# Substitutions in a nanobody against a BC1872 family protein

The target is a BC1872 family protein from Paenibacillus.

Target sequence: MTRDEVIAKWNSMSPRERDAWVAMDVMKYNIERKIGEFGPEFLVLKPHEAINWMTHSVQFSPTTDIAAAWEVIDKLSKTHFTETAMTQLDDGSWGWMARFILAEGEPCWMKGYRMTAATAQEAICLAALIATQGEGIEHEQ

Starting nanobody, numbered sequentially along the chain: QVQLVESGGGLVQAGGSLRLSCAASGFPVGLVSTYWYRQAPGKEREWVAAIFNLDGKTEYADSVKGRFTISRDNAKNTVYLQMNSLKPEDTAVYYCYVDSPETYWGQGTQVTVSA

The two are predicted to dock like this:
Amino acid sequence: MTRDEVIAKWNSMSPRERDAWVAMDVMKYNIERKIGEFGPEFLVLKPHEAINWMTHSVQFSPTTDIAAAWEVIDKLSKTHFTETAMTQLDDGSWGWMARFILAEGEPCWMKGYRMTAATAQEAICLAALIATQGEGIEHEQ
Amino acid sequence: QVQLVESGGGLVQAGGSLRLSCAASGFPVGLVSTYWYRQAPGKEREWVAAIFNLDGKTEYADSVKGRFTISRDNAKNTVYLQMNSLKPEDTAVYYCYVDSPETYWGQGTQVTVSA
């Protein structure tokens, strides 16, 4: 997917859908779909630490929970330089930026997309999705 | 100006088939999750089928699994519900629905299945 296609998809998603997308594509967690009272819900599944043939659902809301967003940073920091900071948005309000720069090749800083959002969690998640689309089959060459 | 317009409803005998269409305008259907709901007289609205923007996978209510198929055609900007092996209990007004980024409902299309 291109950067603009990722942004368009993100903008069309609910918070739950965004969290599921990060879980699936960035964290490589398994997702189970359930139908709740208000329509479909997503369960994030991890292997059980003590019983390796079992999985269990976990709370994973990286778009709203900074601890979950930090798990995203921790995973990508193994292969990317990580930037996040407060920044002033176009409307004059304060927000956040994030960028993940693949730590391979030279110059590596030219391979990251700076993303901004109202919250650090959203900026981190959106930048992570864009960075992981570039690692996949992604965009044409 | 987002709009959802259902069509394809009508009267059909039990065991018959119908194909419902949900024509969307104002947004690409491939970017949103789209849902079919139905409401029978005197009952609460119930979810029937979904196609997810996350990965394009589909899910169905247990009462329609194996009989109904949701699909979409991005070129026509349209979502479909193929309904096979129809039963009288499938009689309802069928609505297409999107809830993100904002909530939109179609006006509904009547499906009536006679014995």

All structures and binding effects here are computed predictions, not laboratory measurements.

## Trial 1

What happens when the binder's CDR1 changes from Y to K at position 35?

Result: Computed binding goes down. Y35 rests against the target's P40, whereas the K35 variant cannot be placed reliably on the target. A charged side chain is probably a poor neighbor for the nonpolar proline ring. The starting design remains the running best.

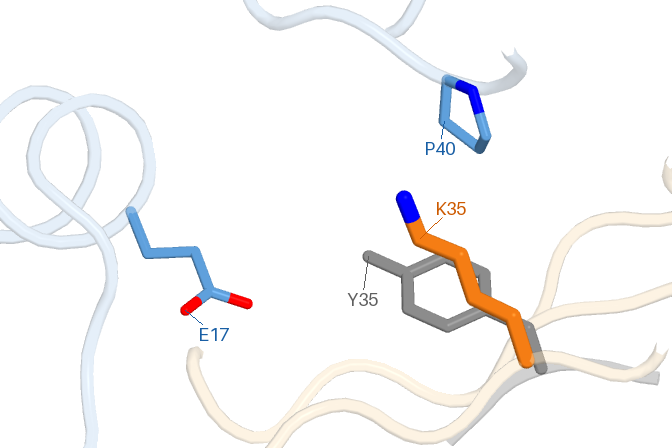
Y to K at position 35 near target E17 and P40, with the old side chain gray, the new one orange and target residues blue. Dashes in these pictures mark polar contacts in a single prediction; the description keeps to bonds found in a majority of the models.

## Trial 2

How does the binder respond to L to F at position 31, also in CDR1?

Result: It is predicted to bind worse, so L31 stays. The leucine lies against the target's helical A8 and K9, and its backbone hydrogen bonds to S12. With F31, the binding arrangement is uncertain. The rigid ring may be too bulky to sit so close to the helix.

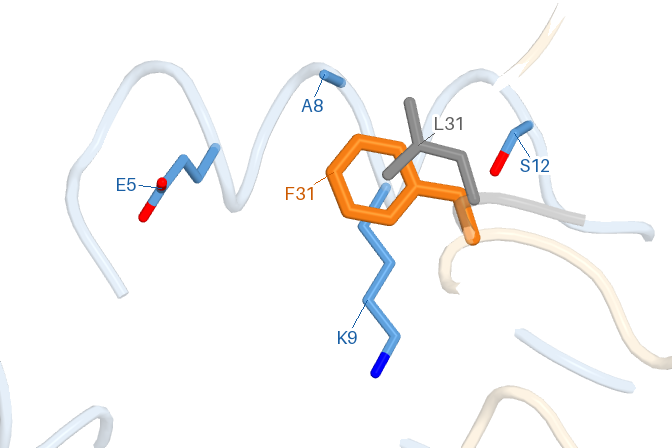
L to F at position 31, with target E5, A8, K9 and S12.

## Trial 3

What is the effect of A to E at position 50, in the binder's CDR2?

Result: Computed binding drops sharply, and A50 is retained. The alanine has no lasting contact with the target and the variant has no dependable placement, so contacts do not explain the loss. Possibly a long, charged side chain cannot fit near the target's nonpolar I35 and P40.

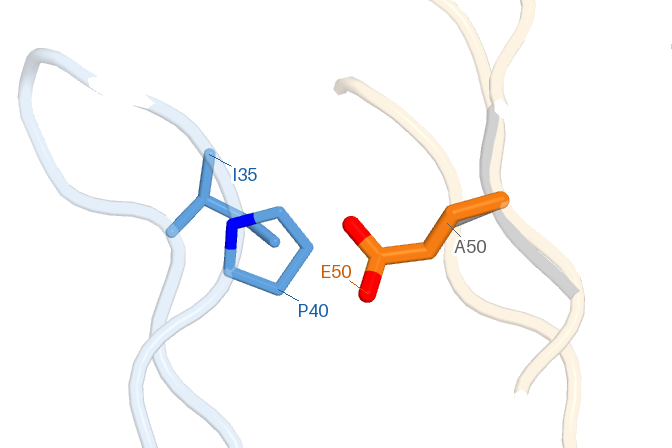
A to E at position 50, laid onto the earlier design's pose, with target I35 and P40.

## Trial 4

What follows from combining N to K at position 53, D to Q at position 55 and E to Y at position 59, all in CDR2?

Result: The set is predicted to be very harmful and is discarded. Originally, N53 touches the target's M13, D55 forms a salt bridge with target R33, and E59 lies against that same arginine. The variant finds no trustworthy position. Removing negative charge beside R33 is a plausible cause, but the substitutions cannot be judged separately here.

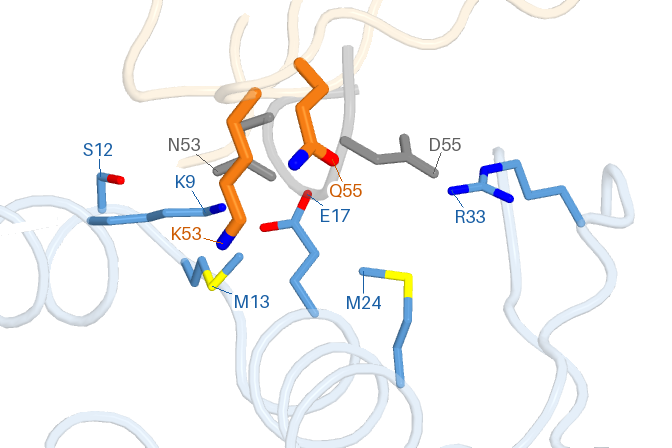
N to K at position 53 and D to Q at position 55, laid onto the earlier design's pose, with target residues including M13 and R33.

## Trial 5

How does L to F at position 54, in CDR2, affect the design?

Result: The predicted effect is strongly negative, so L54 stays. It nestles among the target's A20, W21, M24 and F42, while its backbone hydrogen bonds to K9. The F54 variant has no well-defined placement. This hydrophobic pocket seems to suit branched leucine better than a larger, flat ring.

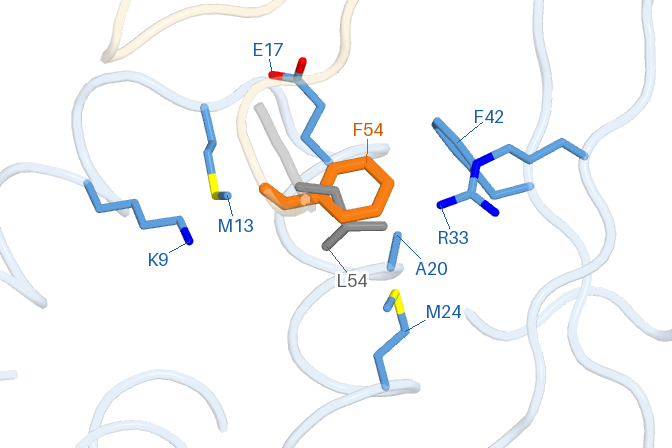
L to F at position 54, with target residues including K9, A20, M24 and F42.

## Trial 6

What comes of F to Y at position 52 and N to L at position 53 in CDR2, together with D to S at position 99 in CDR3?

Result: The variant is predicted to bind much worse, and the running best is unchanged. Beforehand, F52 lies against the target's R33, P40 and F42, N53 touches M13, and D99 has no persistent partner on the target. The variant's placement is unreliable, leaving the cause of the loss unclear.

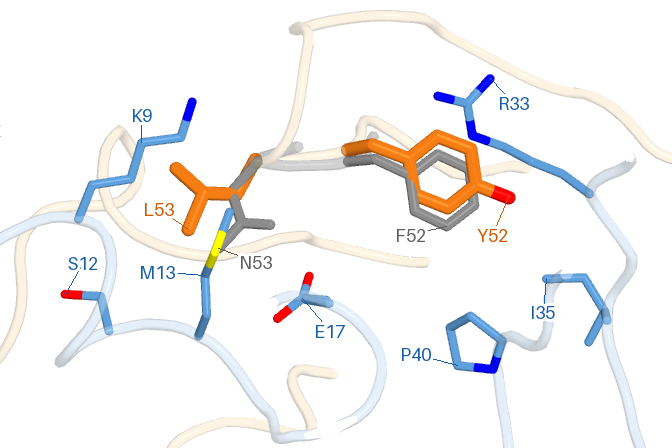
N to L at position 53 and F to Y at position 52, with target residues including M13, R33 and P40.

## Trial 7

What if F to Y at position 52 and N to L at position 53 are joined instead by P to R at position 101, in CDR3?

Result: Computed binding is about the same, and the set is not adopted. Y52 still meets the target's R33 but loses P40 and F42, while L53 reaches K9 as well as M13. Where P101 only grazes target N11 and S12, R101 hydrogen bonds to the N11 backbone, though it sits near the like-charged R18.

Elsewhere, binder D99 gains a salt bridge with target R16. However, binder K57 stops resting on R33, and binder S100 loses its hydrogen bonds to the S12 and S14 backbones. Gains and losses appear to cancel.

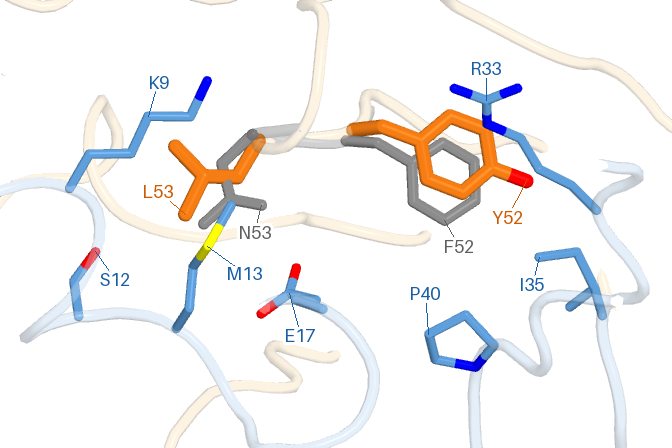
N to L at position 53 and F to Y at position 52, with target residues including K9, M13, R33 and P40.

## Trial 8

What does S to K at position 33, in the binder's CDR1, do?

Result: It is predicted to diminish binding greatly, so S33 remains. The serine hydrogen bonds to the target's E17. Lysine could in principle pair with that glutamate, yet the variant cannot be positioned with confidence. There may be too little room for its long side chain.

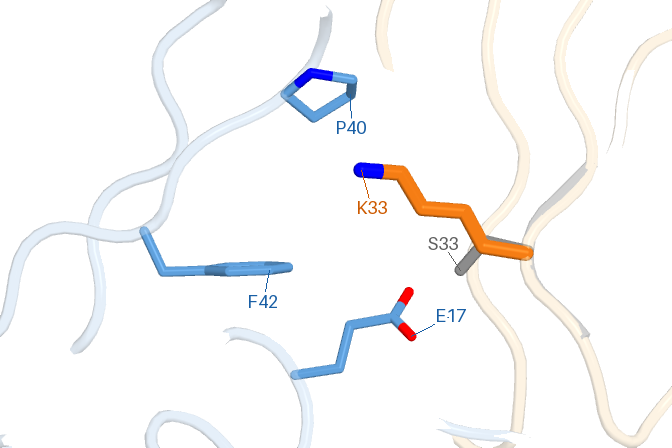
S to K at position 33, laid onto the earlier design's pose, with target E17, P40 and F42.

## Trial 9

How does the binder fare with Y to T at position 35, N to L at position 53 and P to R at position 101?

Result: Computed binding rises substantially, and this variant becomes the running best. T35 gives up the tyrosine's contact with target P40 and only brushes I35. L53 adds target K9 to the existing M13 contact. R101 replaces the proline's faint contacts with a hydrogen bond to the N11 backbone, plus packing and a backbone-to-backbone hydrogen bond with S12, despite the nearby R18.

Binder A50 now meets target I35 and binder D99 meets P40, while binder S100 loses its bond to the S14 backbone. A small, uncharged residue at position 35 may let the surfaces settle closer, although this trial alone cannot divide the credit.

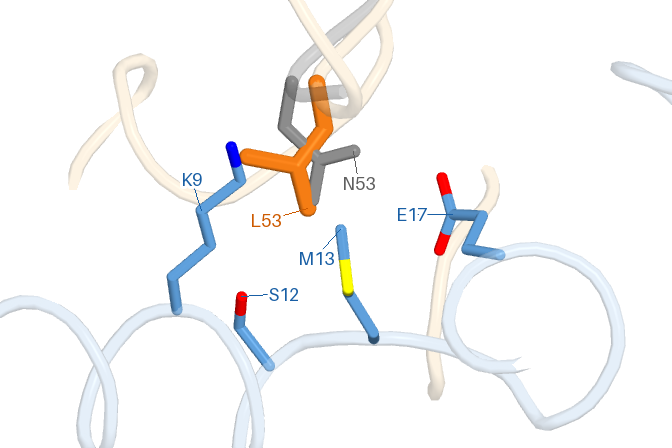
N to L at position 53, with target K9, S12, M13 and E17.

## Trial 10

What is the outcome of Y to W at position 97, in CDR3?

Result: The variant is predicted to bind much worse, so Y97 stays. The tyrosine skims the target's F38 and G39, whereas tryptophan presses against both and P40 too. The added contact does not explain the loss, though the larger ring might disturb the fit around this loop.

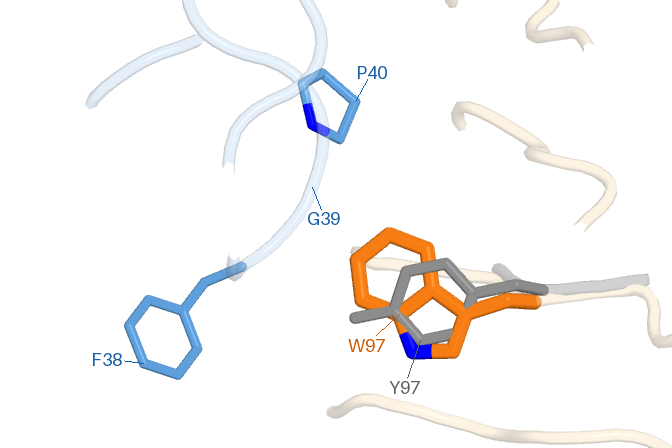
Y to W at position 97, with target F38, G39 and P40.

## Trial 11

What happens with D to Q at position 55 on its own?

Result: Computed binding falls steeply, and D55 is kept. Neutral glutamine cannot reproduce the salt bridge with the target's R33, and the variant's placement becomes uncertain. This suggests that the charge pair matters, and that its removal contributes to the loss in trial 4.

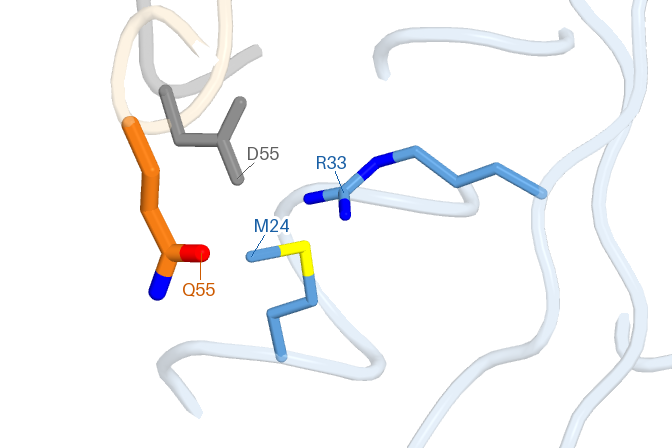
D to Q at position 55, with target M24 and R33.

## Trial 12

What does F to Y at position 52 do alone in the running best?

Result: It is predicted to boost binding and is carried forward. Both rings lie against the target's R33, I35, P40 and F42. The new contacts arise elsewhere: the binder's framework Y37 hydrogen bonds to the backbones of target G36 and G39, and binder Y97 to that of F38. The added hydroxyl may subtly shift how the binder sits.

This design differs from the trial 7 variant only in having T35, yet is predicted to bind much better. That supports a contribution from the threonine.

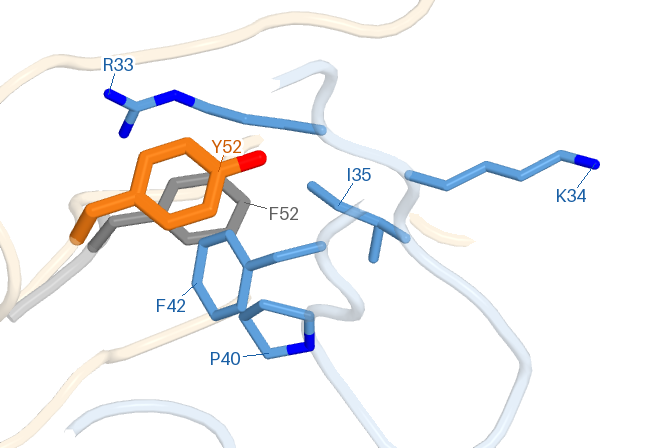
F to Y at position 52, with target R33, K34, I35, P40 and F42.

## Trial 13

How does D to S at position 99, in CDR3, fare by itself?

Result: Computed binding goes up, giving a new running best. D99 lightly touches the target's E17, F38, G39 and P40, and S99 does the same apart from F38. Binder S33 now rests on P40, while binder L53 loses K9. Removing a negative charge near E17 may relieve repulsion.

The substitutions at positions 52, 53 and 99 from trial 6 are now all present, alongside T35 and R101, so their predicted effect depends on context.

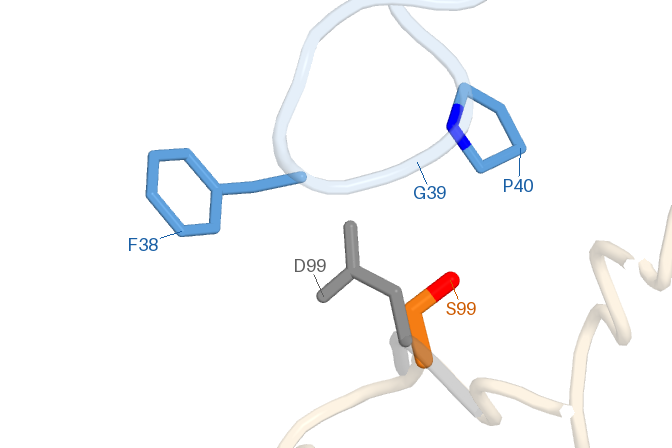
D to S at position 99, with target F38, G39 and P40.

## Trial 14

What follows from G to D at position 56 and K to L at position 57 in CDR2, with E to K at position 102 in CDR3?

Result: The set is predicted to be harmless but brings no clear gain, so the running best stands. L57 lies against the target's R33, replacing a lysine whose positive charge sits close to it. Positions 56 and 102 make no sustained target contact before or after. Any relief of repulsion appears small or is offset by the other substitutions.

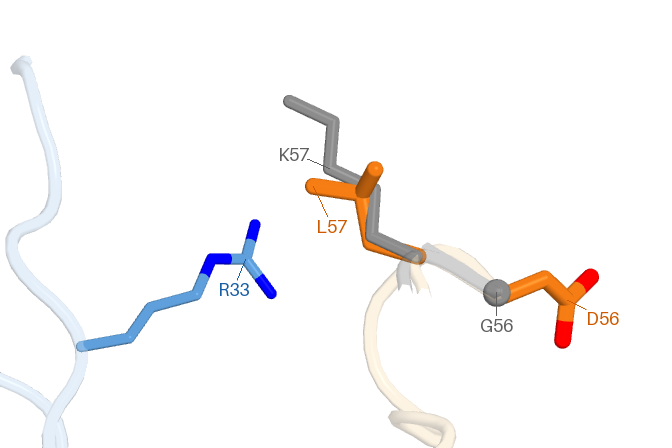
K to L at position 57 and G to D at position 56, with target R33.

## Trial 15

What is the effect of R to P at position 101, restoring the starting residue?

Result: The predicted effect is strongly negative, so R101 stays. Its hydrogen bonds to the target's N11 and S12 backbones disappear, and proline merely grazes S12. Binder L53 regains K9 and binder S100 regains S14, without making up the loss. Proline has no backbone NH to donate and no polar side chain, so arginine's hydrogen bonds probably outweigh any repulsion from target R18.

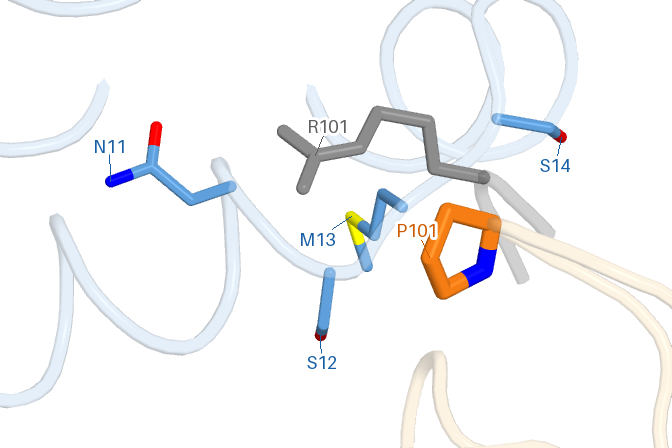
R to P at position 101, with target N11, S12, M13 and S14.

## What this target wants from a binder

The overall best is the trial 13 design, carrying T35, Y52, L53, S99 and R101. It is predicted to bind far better than the start, with a confidently modelled interface.

Final sequence: QVQLVESGGGLVQAGGSLRLSCAASGFPVGLVSTTWYRQAPGKEREWVAAIYLLDGKTEYADSVKGRFTISRDNAKNTVYLQMNSLKPEDTAVYYCYVSSRETYWGQGTQVTVSA

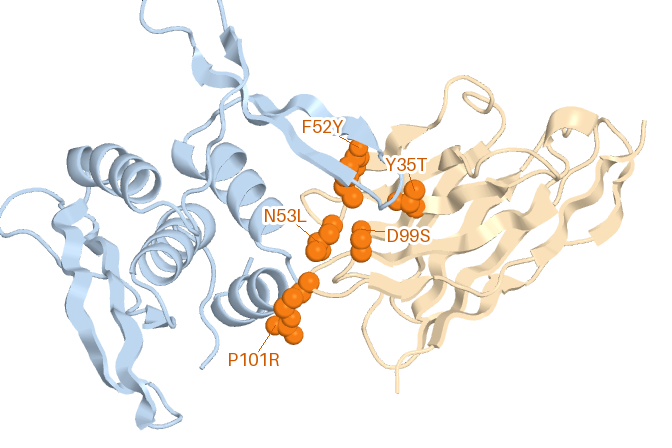
The final complex, with the target pale blue, the binder pale orange and side chains that differ from the start as orange spheres.

In CDR2, the predictions favor L54 in the target's A20, W21, M24 and F42 pocket, a negative D55 opposite target R33, and Y52 across R33, I35, P40 and F42. Binder L53 covers target M13, although its separate contribution is untested.

Around the target's N11 and S12, the predictions favor hydrogen bonding to the backbone through binder R101, supported by S100, with L31 against the adjoining helix. At the target's G36 to P40 loop, binder Y37 and Y97 supply further hydrogen bonds to the backbone, while W47 and A50 meet target I35. Small, uncharged residues are favored at binder positions 33, 35, 50 and 99.

The predictions argue against larger rings at binder positions 31, 54 and 97, lysine at 33 or 35, glutamate at 50, loss of the negative charge at 55, and proline at 101.